The target was small ribosomal subunit protein bS6 from Aerophobetes bacterium.

Target sequence: MAFYEATFAIKPDVAEEERKKLLQEIKNFISDEVKEEVKKVEELGVQSFAYEVEKAKEGFFVTINFRTEPSQLKEIRDFLKAKDQIIRLMIIKGKKLPQKEQLETSKEEEKEKGEESGQS

Starting minibinder sequence: DEEVEEILEENRDLMTFEQFLRVQRDMVRVMGPGFIDRVRRTARRIKRTARRSTGRPISERTLRARIFLIYLDEYLDKLRRERQQ

The two are predicted to dock like this:
Amino acid sequence: MAFYEATFAIKPDVAEEERKKLLQEIKNFISDEVKEEVKKVEELGVQSFAYEVEKAKEGFFVTINFRTEPSQLKEIRDFLKAKDQIIRLMIIKGKKLPQKEQLETSKEEEKEKGEESGQS
Amino acid sequence: DEEVEEILEENRDLMTFEQFLRVQRDMVRVMGPGFIDRVRRTARRIKRTARRSTGRPISERTLRARIFLIYLDEYLDKLRRERQQ
Repeated sequence: MAFYEATFAIKPDVAEEERKKLLQEIKNFISDEVKEEVKKVEELGVQSFAYEVEKAKEGFFVTINFRTEPSQLKEIRDFLKAKDQIIRLMIIKGKKLPQKEQLETSKEEEKEKGEESGQS
Repeated sequence: DEEVEEILEENRDLMTFEQFLRVQRDMVRVMGPGFIDRVRRTARRIKRTARRSTGRPISERTLRARIFLIYLDEYLDKLRRERQQ
């Protein structure tokens, strides 16, 4: 049994009502098919991609936290990948990891003084 | 490197946190000198949006994951070009 964090982007032209249905469908799949519970759902909203070409320039970002057996994780991943409304997906294993190894999410921010000024 | 390429080829959408950190380090290498400034600006934007939307600070892991997905396609494109040499 391990904890996972899935971050994904939903196509921005998906209506809010349809987006809510999708999130409920995901929660139901995890609860009903996998027999586990989604612990947290965090909606960030629309964010622009850096490489805005081809299919999508933006996405509605959502993060969910859940617990499952590693053997069932592939099933959850495949379910999410099969959704036409999801254009990007990343699942990271682990929660409650030691803060000592934590590199700031913007680790580069901690270096801003040295790198901003000197690297030309 | 070779391990990062294997992680990305197998499936870039499923990683351990250790694998994720390795891929992020490779992203910084491939994207080049200005990337850190771009990440810093993106992080500020995400943190501002999260505070306005939820009133809560975003966790470091979630922030990293969202930034990673924002830059992923550009990184993969640059990495592909590097491999074709």

All structures were computed, and the effect of each substitution was inferred from those predictions, not measured.

The first mutant, D77K, left predicted binding about the same as in the starting design. Asp77, in the binder's fourth helix, lay against the target's Tyr51 and hydrogen-bonded to it, and lysine did both as well. The contact seemed indifferent to the sign of the charge, and the substitution was not kept.

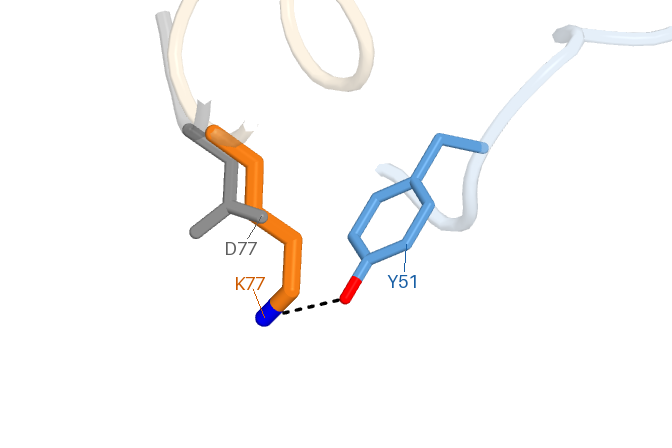
D77K beside target Tyr51, with the old side chain in gray, the new one in orange and the target in blue. These views use one predicted model apiece and draw its polar contacts as dashes; the text goes by what most predictions agree on, which may be fewer bonds.

R64M also made no appreciable difference to expected affinity and was set aside. Arg64, in the same binder helix, only grazed the target's Leu103, and methionine found no lasting contact, so there was little to gain or lose.

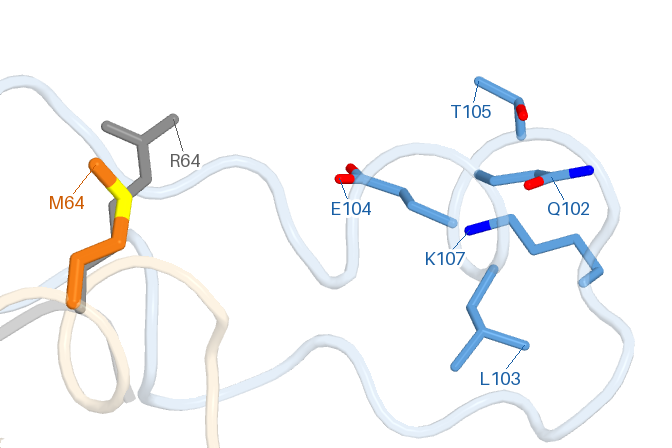
R64M with target Gln102, Leu103, Glu104, Thr105 and Lys107.

F17E+R45S was predicted to strengthen binding and became the best design so far. In the binder's second helix, Phe17 had rested on the target's Ile92 and Leu97, whereas Glu17 lay against Gly94 and made a backbone-to-backbone hydrogen bond with Lys93. In the third helix, Ser45 gave up the hydrogen bond from Arg45 to target Gln47, but the pose shifted and binder Ile46 settled against that glutamine. Since a backbone bond does not require glutamate's charge, the benefit may have come from the way the binder was reseated. Neither substitution was tested alone, so neither could be given the credit.

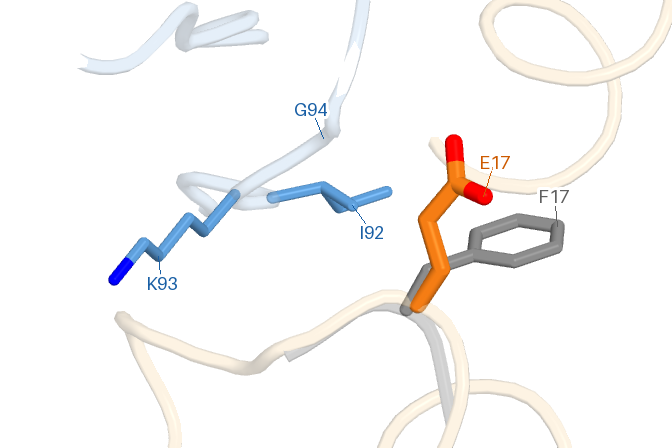
F17E with target Ile92, Lys93 and Gly94, the old binder overlaid on the new pose.

Adding R66I made the modelled interaction much stronger. Arg66, in the binder's fourth helix, had lain against the target's Leu44 and Phe61 while hydrogen-bonding to the backbone of Leu44 and Gly45. Isoleucine gave up those bonds and kept the nonpolar contacts. Around it, binder Ser45 gained a backbone hydrogen bond with target Gln47, binder Ser53 bonded to the backbone of target Glu43, and binder Ala65 met target Thr7. A compact hydrophobic side chain probably suited this patch better than a long, charged one that is costly to bury, and may have let the helices sit closer. This mutant, carrying F17E+R45S+R66I, became the best design so far.

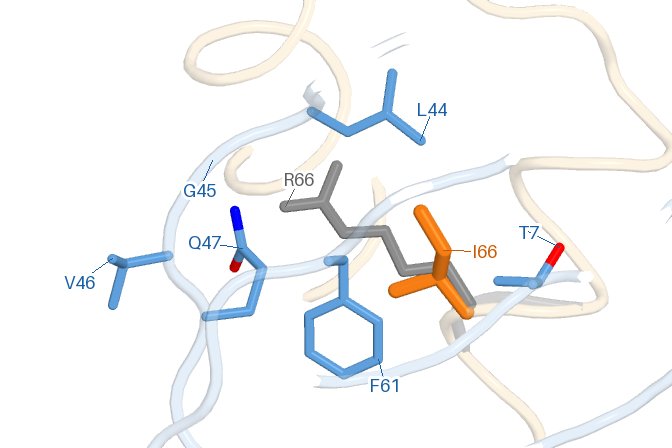
R66I among target Thr7, Leu44, Gly45, Val46, Gln47 and Phe61.

Against that design, S53H was neither a better nor a poorer predicted binder, and it was not retained. Ser53, in the binder's third helix, had bonded to the backbone of target Glu43, while histidine leaned on the target's Leu44, Gly45 and Phe60. A salt bridge also appeared between binder Arg61 and target Glu5. The new contacts may simply have offset the lost bond.

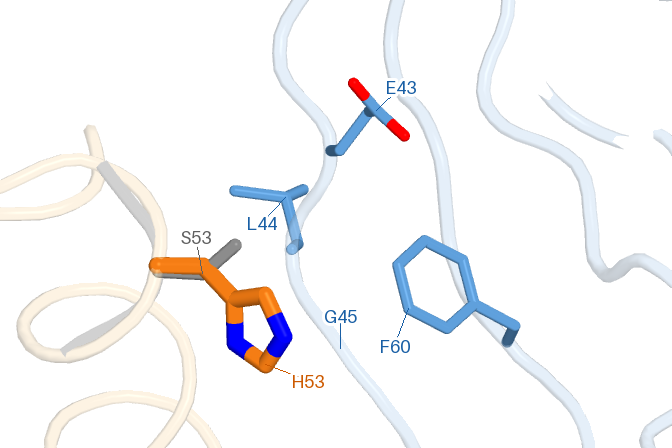
S53H with target Glu43, Leu44, Gly45 and Phe60.

With D13G+F68Y, predicted binding held steady. Glycine removed the salt bridges from the binder's loop residue Asp13 to target Arg77 and Lys81, along with its packing against Arg77 and Leu89, but kept the backbone hydrogen bond to Ile91. In the fourth helix, Tyr68 rested on target Met90 as phenylalanine had, while binder Leu69 lost touch with target Arg88. The salt bridges appeared dispensable, as is common for charge pairs exposed to water. Neither substitution was carried forward.

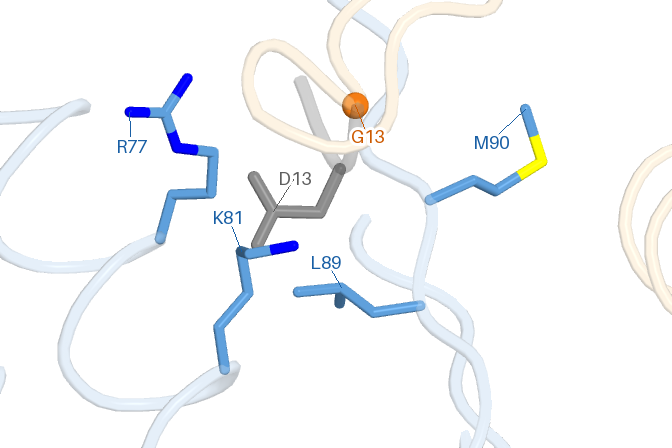
D13G with target Arg77, Lys81, Leu89 and Met90.

Y71F had essentially no effect on expected affinity and was dropped. Either ring at this position in the binder's fourth helix lay against target Ala50, suggesting that the tyrosine hydroxyl added little.

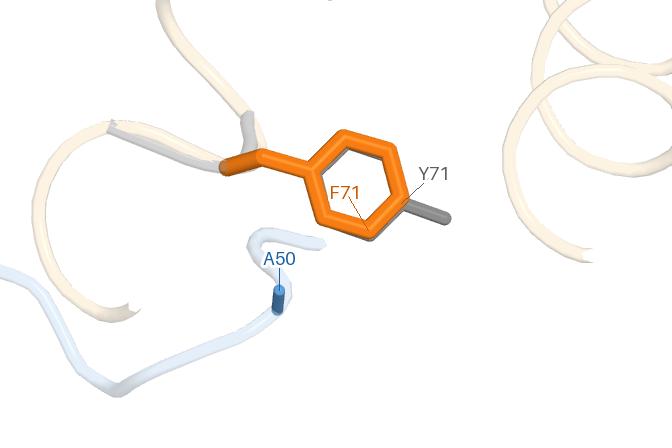
Y71F next to target Ala50.

D13G+R61I matched the best design so far in predicted binding and did not replace it. Binder Gly13 again kept only the backbone bond to target Ile91. In the fourth helix, Arg61 had touched the target's Glu5 and Ile92, and isoleucine reached only Ile92. Elsewhere, binder Leu14 picked up target Tyr4 and binder Ala65 picked up target Met90, which may have made up for the losses.

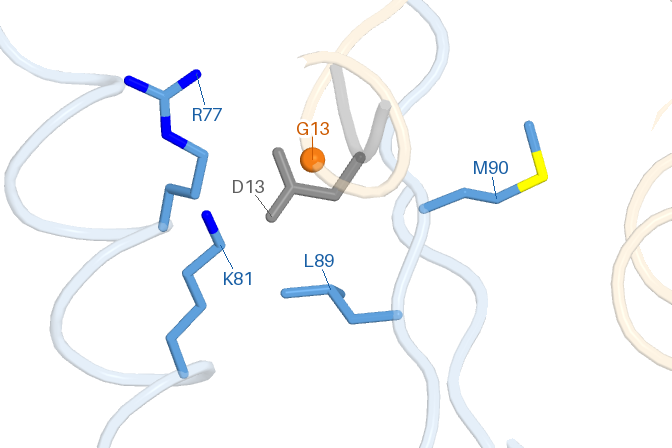
D13G near target Arg77, Lys81, Leu89 and Met90.

D13N+M15E was expected to reduce affinity and was rejected. Binder Asn13 still touched target Arg77 and hydrogen-bonded to it, but the salt bridges and the backbone bond to Ile91 were gone. Met15, in the binder's short strand, had covered target Met90 and paired its backbone with Ile91 and Lys93, whereas Glu15 merely brushed Lys93. Between them, binder Leu14 came away from target Leu73 and Ile91. The likely cause was the loss of pairing between the binder and target strands. The earlier tolerance of glycine at position 13 cast suspicion on a charged Glu15 beside a nonpolar surface, but this mutant did not separate the two substitutions.

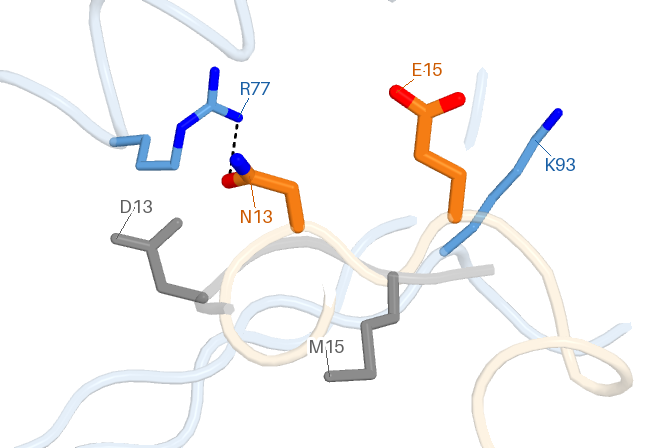
D13N+M15E with target Arg77 and Lys93, the old binder overlaid on the new pose.

The modelled interaction was about as strong with N11D+L14F as without it, so the pair was not kept. In the binder's loop, Asp11 turned a glancing contact with target Arg77 into a salt bridge. On the strand, Phe14 retained leucine's contacts with target Leu73 and Ile91 and extended to Tyr4 and Lys93. The contacts did not explain why these additions brought no gain.

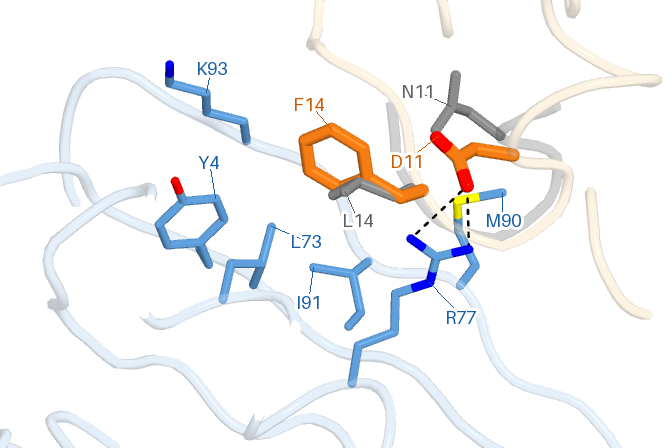
N11D+L14F with target Tyr4, Leu73, Arg77, Met90, Ile91 and Lys93.

N11D+S53H likewise left expected affinity where it was and went no further. Binder Asp11 now formed salt bridges with target Lys74 and Arg77, and binder His53 again exchanged the bond to target Glu43 for contact with Leu44, Gly45 and Phe60. Extra charge pairing with this basic patch seemed to count for little.

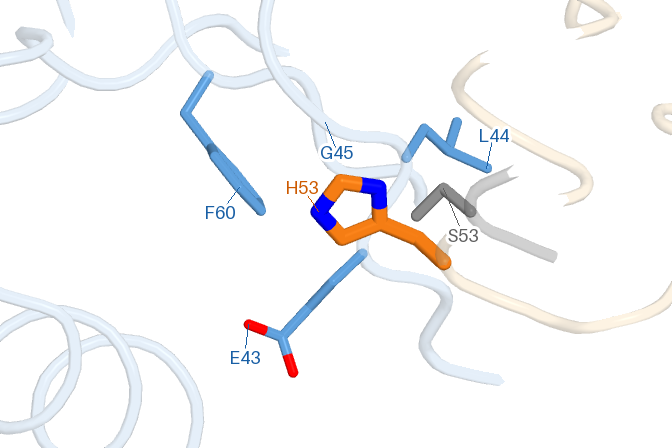
S53H beside target Glu43, Leu44, Gly45 and Phe60.

R56Y+F68W was predicted to bind about as well as the best design so far, which stayed in place. The binder's loop residue Arg56 had made a salt bridge with target Glu42, and tyrosine replaced it with a hydrogen bond and packing. Binder Trp68 remained on target Met90, and binder Arg61 gained a salt bridge with target Glu5. Position 68 apparently had room for a larger ring but no need of one.

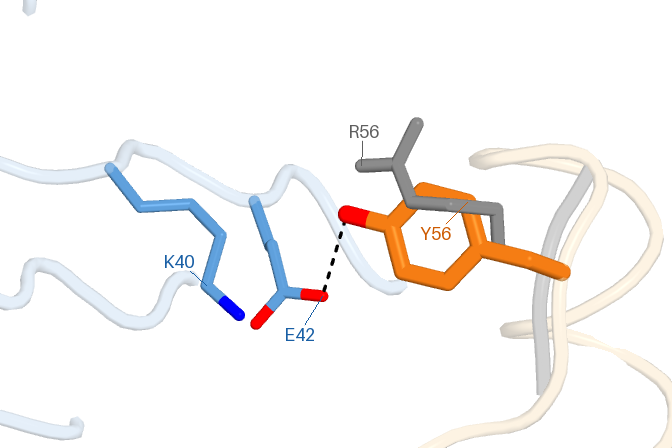
R56Y with target Lys40 and Glu42, the old binder overlaid on the new pose.

E18D was neutral for predicted binding and was not adopted. Neither acid at this position in the binder's second helix made a stable contact with the target. The salt bridge from binder Arg61 to target Glu5 appeared here too, again without evident benefit.

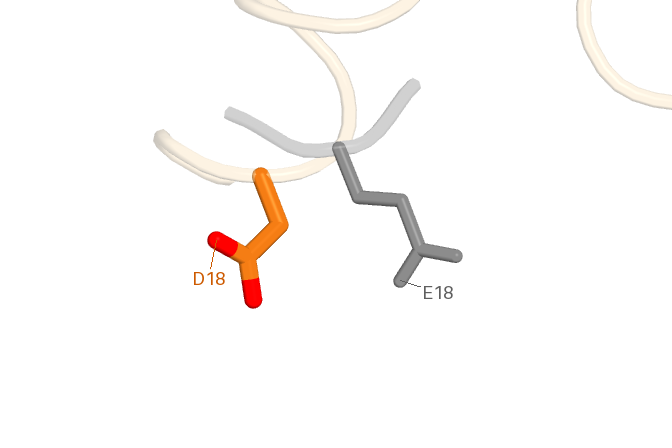
E18D, with no target residue close enough to be drawn.

On its own, L14F did not noticeably alter the strength of the modelled interaction, and leucine stayed. The ring on the binder's strand once more added the target's Tyr4 and Lys93 to the contacts with Leu73 and Ile91. This made it unlikely that N11D had been masking a gain in the earlier pair.

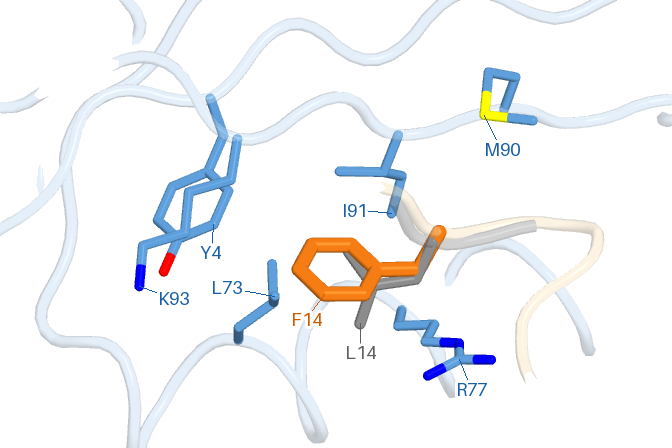
L14F among target Tyr4, Leu73, Arg77, Met90, Ile91 and Lys93.

A65E gave a comparable predicted binder and was passed over. Ala65, in the binder's fourth helix, had touched only target Thr7. Glutamate hydrogen-bonded to that threonine and reached Glu5, Met90 and Ile92, but brought its negative charge close to that of Glu5. Binder Met15 also lost its packing against target Met90, as did binder Leu69 against target Arg88. The gains and penalties plausibly cancelled.

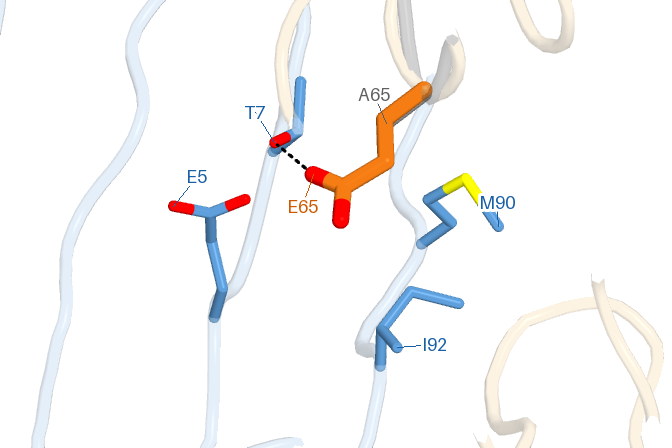
A65E with target Glu5, Thr7, Met90 and Ile92.

With T49Y+I66R, predicted binding was much weaker, and the mutant was discarded. Thr49, in the binder's third helix, had touched target Gly45 and hydrogen-bonded to Gln47, while the bulkier tyrosine lay on Leu44 and Gly45 without that bond. Binder Arg66 still contacted target Leu44 and Phe61, but the hydrogen bonds from binder Ser45 to target Gln47 and from binder Ser53 to target Glu43 disappeared. Much of this undid what R66I had brought, so the return of arginine was a likely cause, although Tyr49 may also have disturbed the helix's fit.

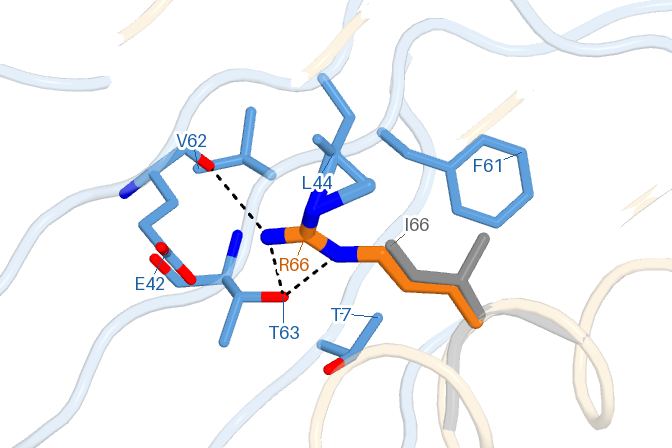
I66R with target Thr7, Glu42, Leu44, Phe61, Val62 and Thr63, the old binder overlaid on the new pose.

L14A was expected to leave affinity roughly unchanged and was not taken up. Alanine on the binder's strand lost target Leu73, kept Ile91 and touched Tyr4. Binder Asp13 lost its salt bridge to target Lys81 and its backbone bond to Ile91, and binder Met15 came off target Met90 but kept its backbone pairing. In return, binder Arg12 made a backbone hydrogen bond with target Arg77, and binder Arg61 paired with target Glu5. The strand seemed to tolerate a good deal as long as the Met15 backbone stayed bonded.

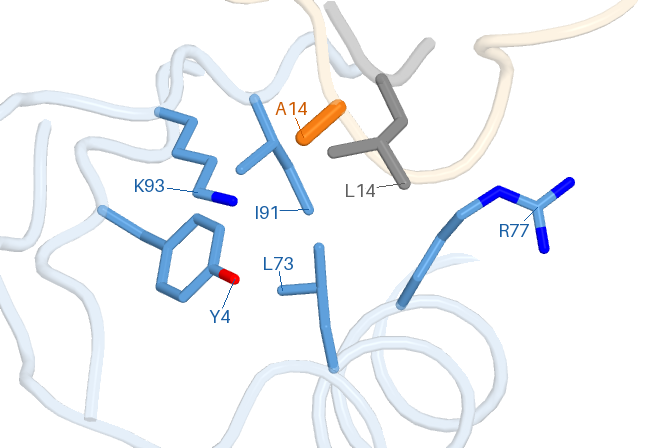
L14A with target Tyr4, Leu73, Arg77, Ile91 and Lys93.

The best design overall carried F17E+R45S+R66I. Its predicted binding was much stronger than that of the starting design, and its interface was modelled with confidence.

Final sequence: DEEVEEILEENRDLMTEEQFLRVQRDMVRVMGPGFIDRVRRTARSIKRTARRSTGRPISERTLRAIIFLIYLDEYLDKLRRERQQ

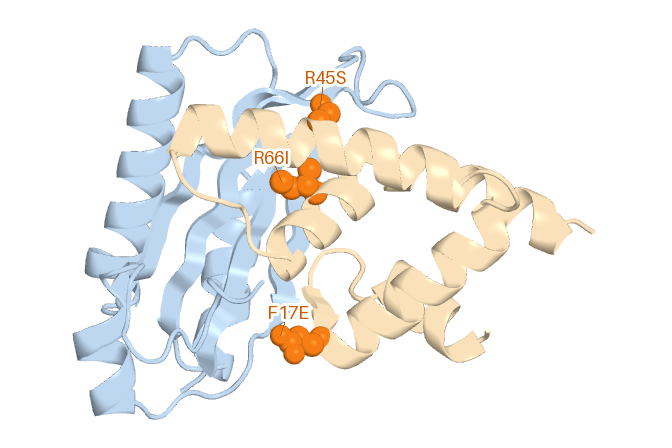
The whole final complex, with the target in pale blue, the binder in pale orange and the side chains from F17E+R45S+R66I as orange spheres.

Above all, the predictions favored a nonpolar helix face against the target's sheet, with a compact hydrophobic residue such as isoleucine at binder position 66, over target Leu44 and Phe61. The binder's Leu69 and Ile70 extended that face, and its Thr62 and Asp73 made polar contacts with target Glu5 and Arg88 respectively, though none of these was varied. In the third helix, the favored design used the small hydroxyl-bearing Ser45 and Thr49 to hydrogen-bond with target Gln47, with Ser45 having arrived alongside Glu17. The other apparent anchor was the binder's short strand, where Met15 paired its backbone with target Ile91 and Lys93.

The predictions accepted each aromatic ring tried at binder positions 68 and 71, a small or large nonpolar residue at 14, and either charge at 77. They gave no reward for added bulk at 53 or for extra salt bridges to the target's Lys74 and Arg77. They argued against arginine at binder position 66 and, less certainly because the evidence came from paired substitutions, against a bulky residue at 49 or changes at 13 and 15 that pull the strand away from the target.